Researcher: The target is a HIT domain-containing protein, with this sequence: MECYACKSISGEKRISPGPIIHEGKYWLVEHAYPTQLKGWLVIVTKRHVETLHELTKQEFAELGEICERTTKILHEALNCEKEYSMCLAEVEHFQHIHFHIIPKPHDLPAELKGSKIFAMLKVEESDAIARHDIEQFCINLKNRYAIDL

The starting minibinder has this sequence: MPARAATPAGRRARRRLRRRFAEDIRWLRELAEELGADPDSSEVILDDFILNSLDRGVSPDRIAAAADRMVEQLAEALERHHGPPRNVERPR

Predicted complex (target, then binder):
């Protein structure tokens, strides 16, 4: 099965409109696309693995560090109410392990609370945030990430 | 609750950094105008970055180095979306 995450990681066909926000040793932080929610990030393994039990001890350890930094940087940038963290990796062509980090806004409609927020990701490009707006946001986050190091 | 950027020292550092990048900000505005983009978005992004970094206690020298790279990245993003400019070059 063709893996779209692998193609994006290699640069063959990038999914995110913006730069890679952070490159760790084992994970990349990228912006999701298409999406209606600015700041919808994914933390993607560099290695193609499809299940959590295949992750190494080192991959899990770095994930914790990246999650901590990512949630803080998102909160600072967006003043979100909280950050959801979720890993399913069940969509066709996207079984490659990735963790969603999702900035829940204070004014999120009740019908979108929790896992229903995924309705904002499952959209057509014509209904998504403009690519340039996401690109500028990624530049901002990338530099916030880099200066924190 | 009081942010480091809001202290007298923080406000001085912010003003110094904004002065240092004033020509770059004007250049980014001109570039955006030439390309038909929002002329103010890059300034907002840079100012927010400077403010947030000062609040986190990052030294002004490190902030300046990062902002210098951001100026280039924001210009490149404008060019990718809208095409290359004809008459505007980065002042530094």

Modeller: All the structures and binding outcomes here are computed predictions, not measurements.

Researcher: What does N52->T, in the binder's second helix, do?

Modeller: Predicted binding is essentially unchanged. The asparagine rests against target R144, whereas the threonine lies against target E76, and binder R56 stops packing against target D148. The rearrangement seems to be an even trade, so the starting design remains the running best.

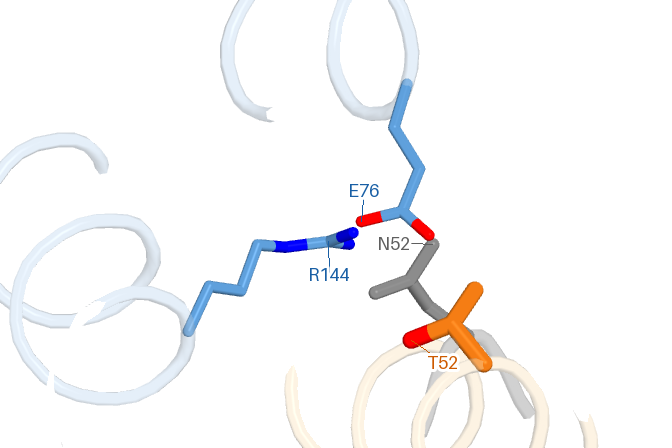
Binder N52->T, with the old side chain in gray, the new one in orange, and target E76 and R144 in blue. Here and below, any dashes link polar atoms that lie close in one sampled model; the text goes by what most predictions agree on, which may be fewer bonds.

Researcher: How about L74->I, in the binder's third helix?

Modeller: That mutant is a far poorer predicted binder. Leucine sits against target I139, while isoleucine only grazes I139 and Q136. The two are isomers, but isoleucine branches closer to the backbone, which probably puts its bulk in the wrong place. A new hydrogen bond from binder H81 to target E135 does not make up the loss.

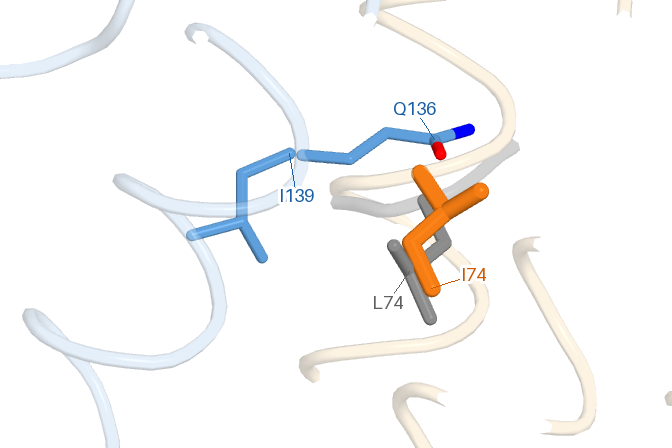
Binder L74->I beside target Q136 and I139.

Researcher: And R62->K, earlier in the same helix?

Modeller: It performs on a par with the running best in silico and is not kept. Arginine donates a hydrogen bond to the backbone of target I147, and lysine packs against that residue instead. This suggests the bond is dispensable when another long, flexible, positive side chain takes over.

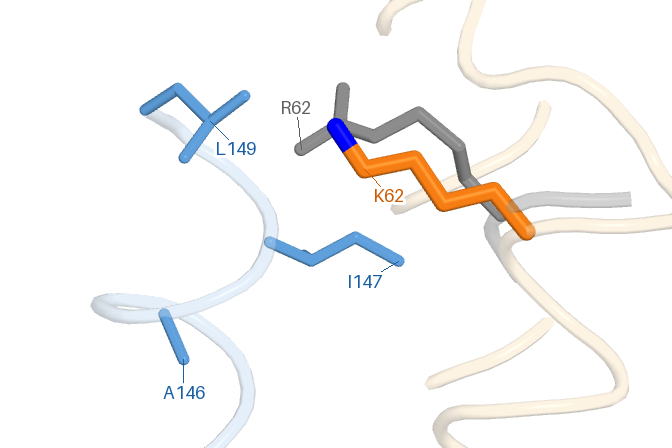
Binder R62->K with target A146, I147 and L149.

Researcher: What happens with S41->F, in the second helix?

Modeller: Predicted binding is much weaker. The serine forms a hydrogen bond with target Q136, while phenylalanine can only lean against it. Losing that bond, fitting a large nonpolar ring against a polar surface, or both, could account for the drop.

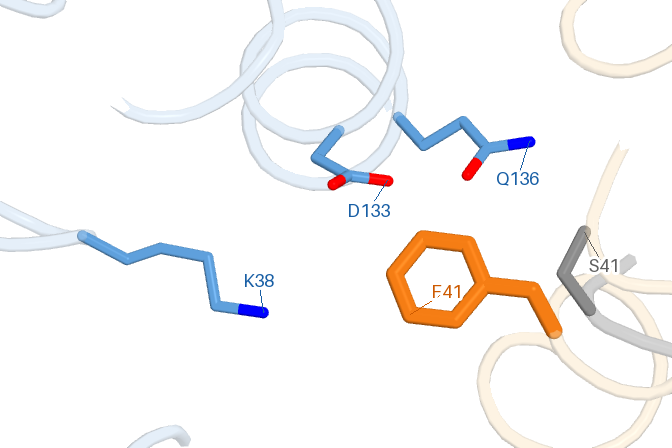
Binder S41->F with target K38, D133 and Q136.

Researcher: Further along that helix, how does F49->L fare?

Modeller: It underperforms in silico by a wide margin. The phenylalanine ring spreads across target N143, R144 and I147, and of those leucine reaches only R144. Binder A66 gains contact with target I147, and binder R56 loses its packing against target D148. The broad aromatic face apparently covers this stretch of the target helix in a way leucine cannot.

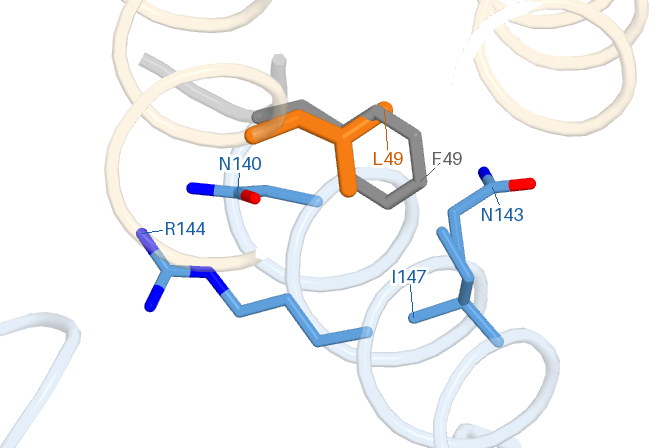
Binder F49->L with target N140, N143, R144 and I147.

Researcher: What comes of R62->Y in the third helix?

Modeller: The mutant is a poorer predicted binder than the running best. Tyrosine lies against target I147 without making arginine's hydrogen bond to the backbone. The salt bridge between binder D48 and target R144 also disappears, so this mutant alone does not show which change matters.

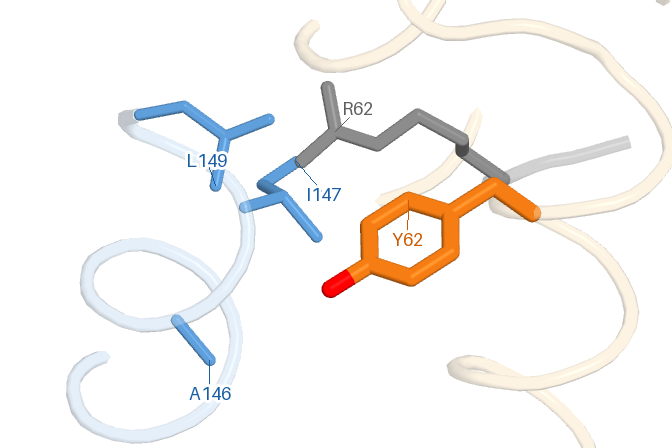
Binder R62->Y near target A146, I147 and L149.

Researcher: And R62->F, the same ring without the hydroxyl?

Modeller: Predicted binding is weaker here too. Phenylalanine likewise replaces the hydrogen bond with packing against target I147, but nothing is lost elsewhere. Since lysine gives up that bond at no cost, the likelier problem with both rings is their rigid bulk or their lack of positive charge.

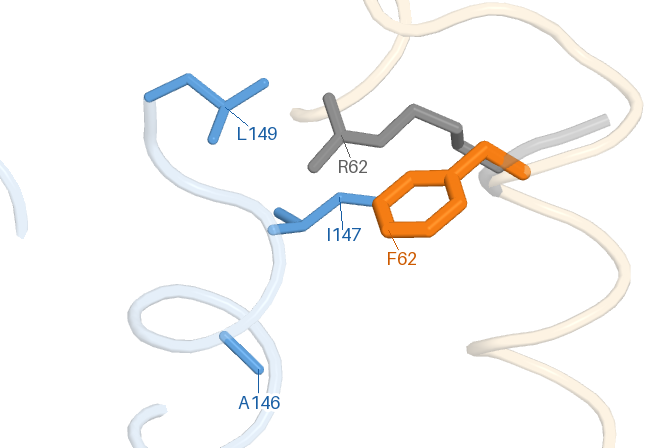
Binder R62->F near target A146, I147 and L149.

Researcher: What is the effect of E79->I, also in the third helix?

Modeller: It makes no appreciable difference in silico. Neither side chain has a lasting contact with the target, which may be why so large a chemical change is tolerated. Binder D48 picks up a hydrogen bond to target N140, to no evident benefit, and the substitution is not retained.

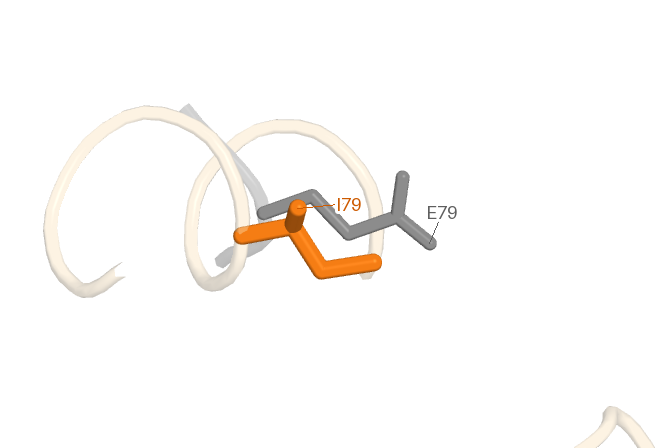
Binder E79->I, with no target residue near enough to be drawn.

Researcher: How does L74->M compare with the running best?

Modeller: It underperforms in silico. Methionine keeps leucine's contact with target I139 and also reaches Q136, so the contacts alone do not explain the result. Its more flexible chain may cost more to hold in place. The starting design is still the running best.

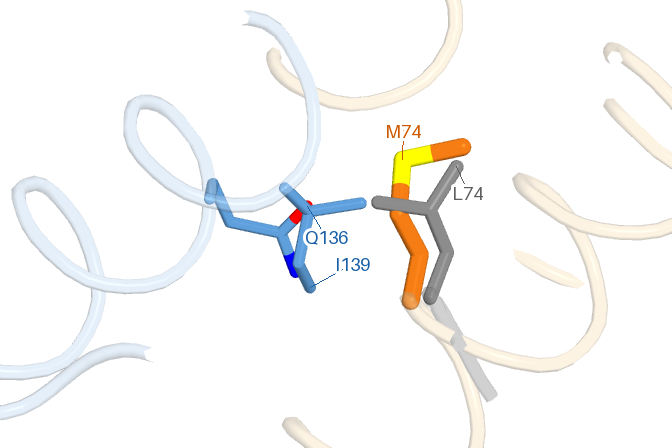
Binder L74->M beside target Q136 and I139.

Researcher: What about the neighbouring position, with Q73->E?

Modeller: Predicted binding is stronger, and this mutant becomes the running best. Like glutamine, glutamate packs against target I139 and hydrogen-bonds to N143, but its negative charge adds a salt bridge to target K142. Gaining a charge pair with almost no change of shape is the likely benefit. Binder D48 also gains a hydrogen bond to target N140, though that bond brings no improvement in the E79->I mutant.

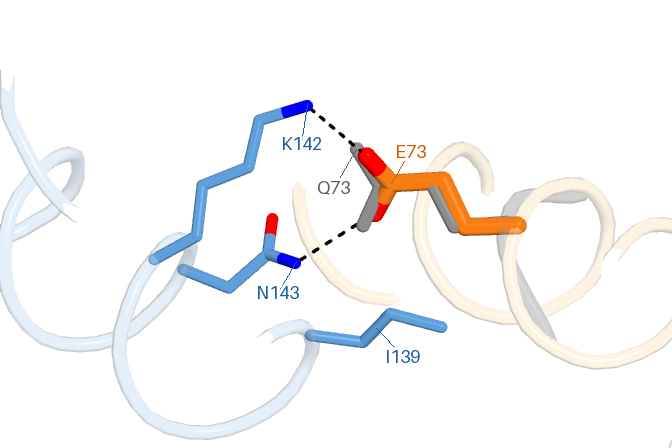
Binder Q73->E with target I139, K142 and N143.

Researcher: With E73 carried forward in the binder, what does I45->L do in the second helix?

Modeller: It gives a poorer predicted binder. Both isomers sit against target Q136 and N140. Around target N140, binder M70 gains a contact and binder D48 loses its hydrogen bond. These shifts offer no clear explanation, although isoleucine's shape may simply fit more snugly.

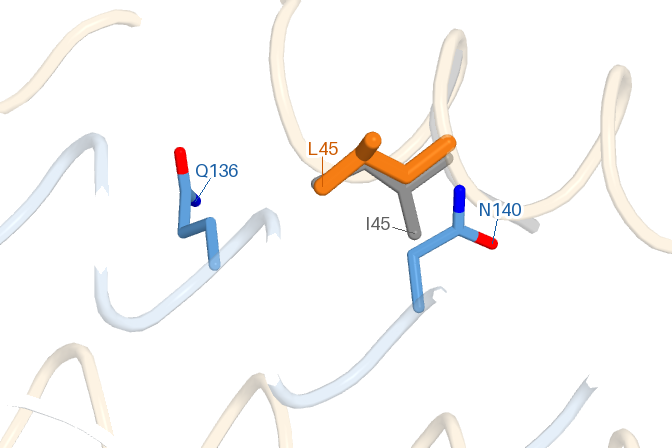
Binder I45->L beside target Q136 and N140.

Researcher: And L78->V, in the third helix?

Modeller: Predicted binding stays about level, so the running best stands. Leucine rests against target H132, and the shorter valine hardly reaches it. That contact seems to contribute little, in contrast to the one binder L74 makes a helical turn away.

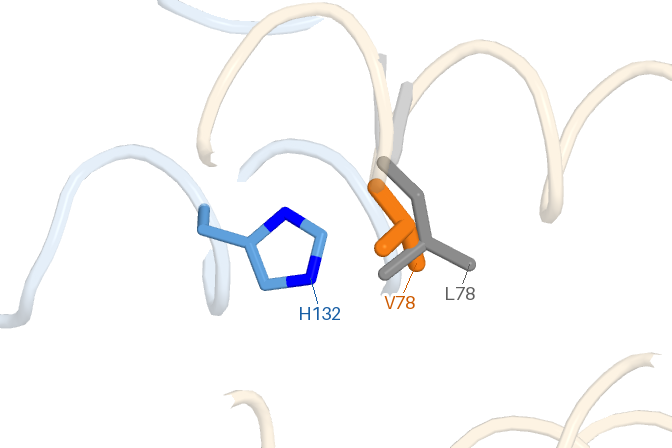
Binder L78->V next to target H132.

Researcher: How does R56->H, in the second helix, turn out?

Modeller: It roughly matches the running best in silico and is not adopted. Arginine packs against target D148 and forms a salt bridge with it, whereas histidine packs against and hydrogen-bonds to target E76. Binder D48 also loses its hydrogen bond to target N140 and its salt bridge to target R144. Either the new contacts compensate, or the lost ones are worth little.

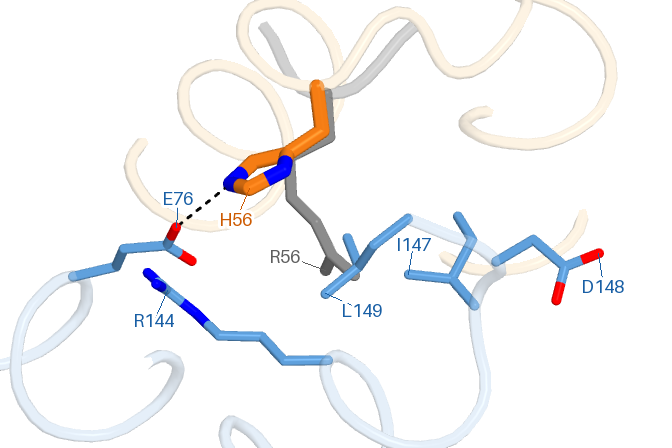
Binder R56->H with target E76, R144, I147, D148 and L149.

Researcher: What about D48->N, in the same helix?

Modeller: This mutant outperforms the running best in silico and replaces it. Aspartate has a hydrogen bond to target N140 and a salt bridge to R144, while neutral asparagine merely brushes R144. Binder N52 gains contact with target E76. The contacts do not readily explain the gain. One possibility is that the aspartate's interactions fail to repay the cost of stripping water from its charge.

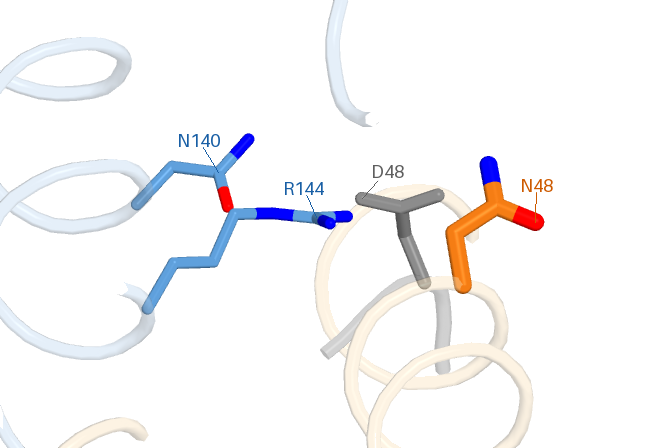
Binder D48->N with target N140 and R144.

Researcher: On the binder carrying N48 and E73, what does S42->D do in the second helix?

Modeller: It yields a better predicted binder, which becomes the running best. Serine scarcely meets target Q136, but aspartate forms a hydrogen bond with it. The carboxylate reaches a little further and is a good acceptor for a glutamine amide, which plausibly explains the improvement.

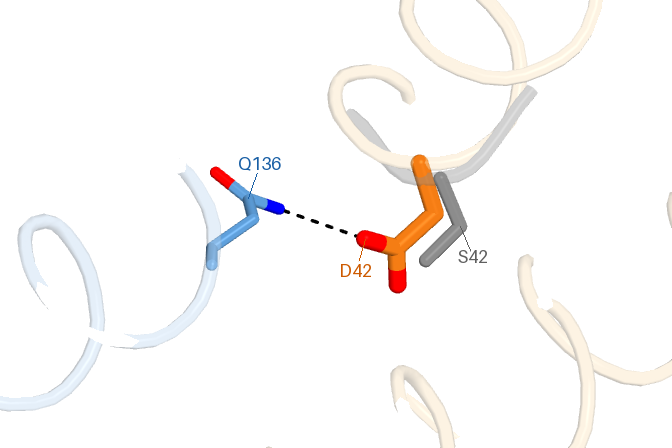
Binder S42->D next to target Q136.

Researcher: With that substitution included, how does L74->T fare in the third helix?

Modeller: Predicted binding is far weaker. Leucine's packing against target I139 gives way to glancing contact with I139 and Q136. Binder N52 and H82 also lose their packing against target R144 and H132, respectively, although binder N48 gains a hydrogen bond to R144. Threonine branches near the backbone like isoleucine, and is smaller and more polar, so it probably leaves the hydrophobic I139 poorly covered.

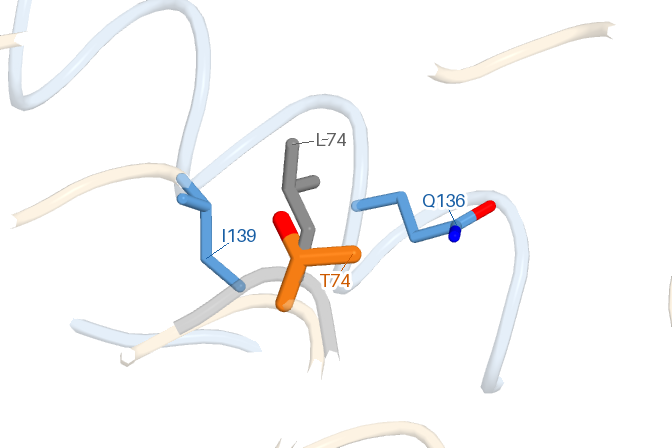
Binder L74->T beside target Q136 and I139.

Researcher: And D42->E, back in the second helix?

Modeller: It underperforms in silico, so aspartate stays. Both side chains are negative and both hydrogen-bond to target Q136, leaving the difference unexplained by contacts. Glutamate's extra methylene may make the same bond more costly to hold in position.

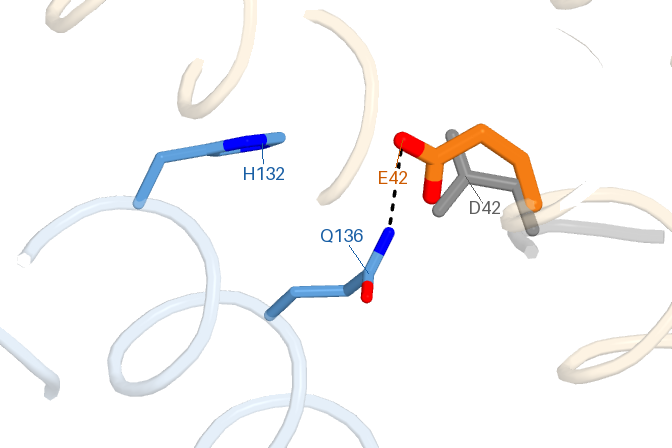
Binder D42->E with target H132 and Q136.

Researcher: Which design is the best overall?

Modeller: The one combining S42->D, D48->N and Q73->E. It is a far better predicted binder than the starting design, and its interface is modelled with confidence. Its sequence is: MPARAATPAGRRARRRLRRRFAEDIRWLRELAEELGADPDSDEVILDNFILNSLDRGVSPDRIAAAADRMVEELAEALERHHGPPRNVERPR

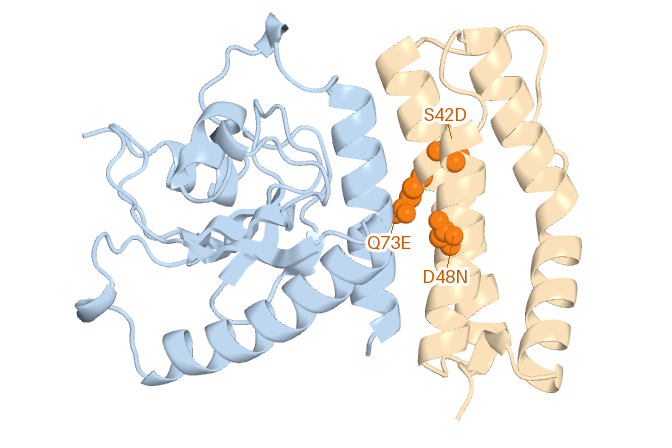
The whole final complex, with the target in pale blue, the binder in pale orange, and side chains that differ from the start as orange spheres.

Researcher: What does this target want from a binder?

Modeller: The predictions favor a binder whose second and third helices fit closely along the target's helical stretch from R131 to D148. Among the positions varied, the packing appears to depend most on an aromatic ring at binder 49, spanning target N143, R144 and I147, and a leucine at binder 74, against target I139. Isoleucine is preferred to leucine at binder 45, against target Q136 and N140.

Around that core, they favor well-placed polar groups on the binder: a small serine at 41 and an aspartate at 42, both bonding to target Q136, and a glutamate at 73 that pairs with target K142. Binder 48 does better as neutral asparagine, so a possible salt bridge is not always worth keeping. Binder 62 suits a flexible, positive arginine or lysine. Binder positions 52, 56, 78 and 79 each tolerate the one alternative tried.

The predictions argue against aromatic rings at binder 41 or 62, shrinking 49 to leucine, lengthening 42 to glutamate, and replacing the leucine at 74, especially with a side chain that branches near the backbone.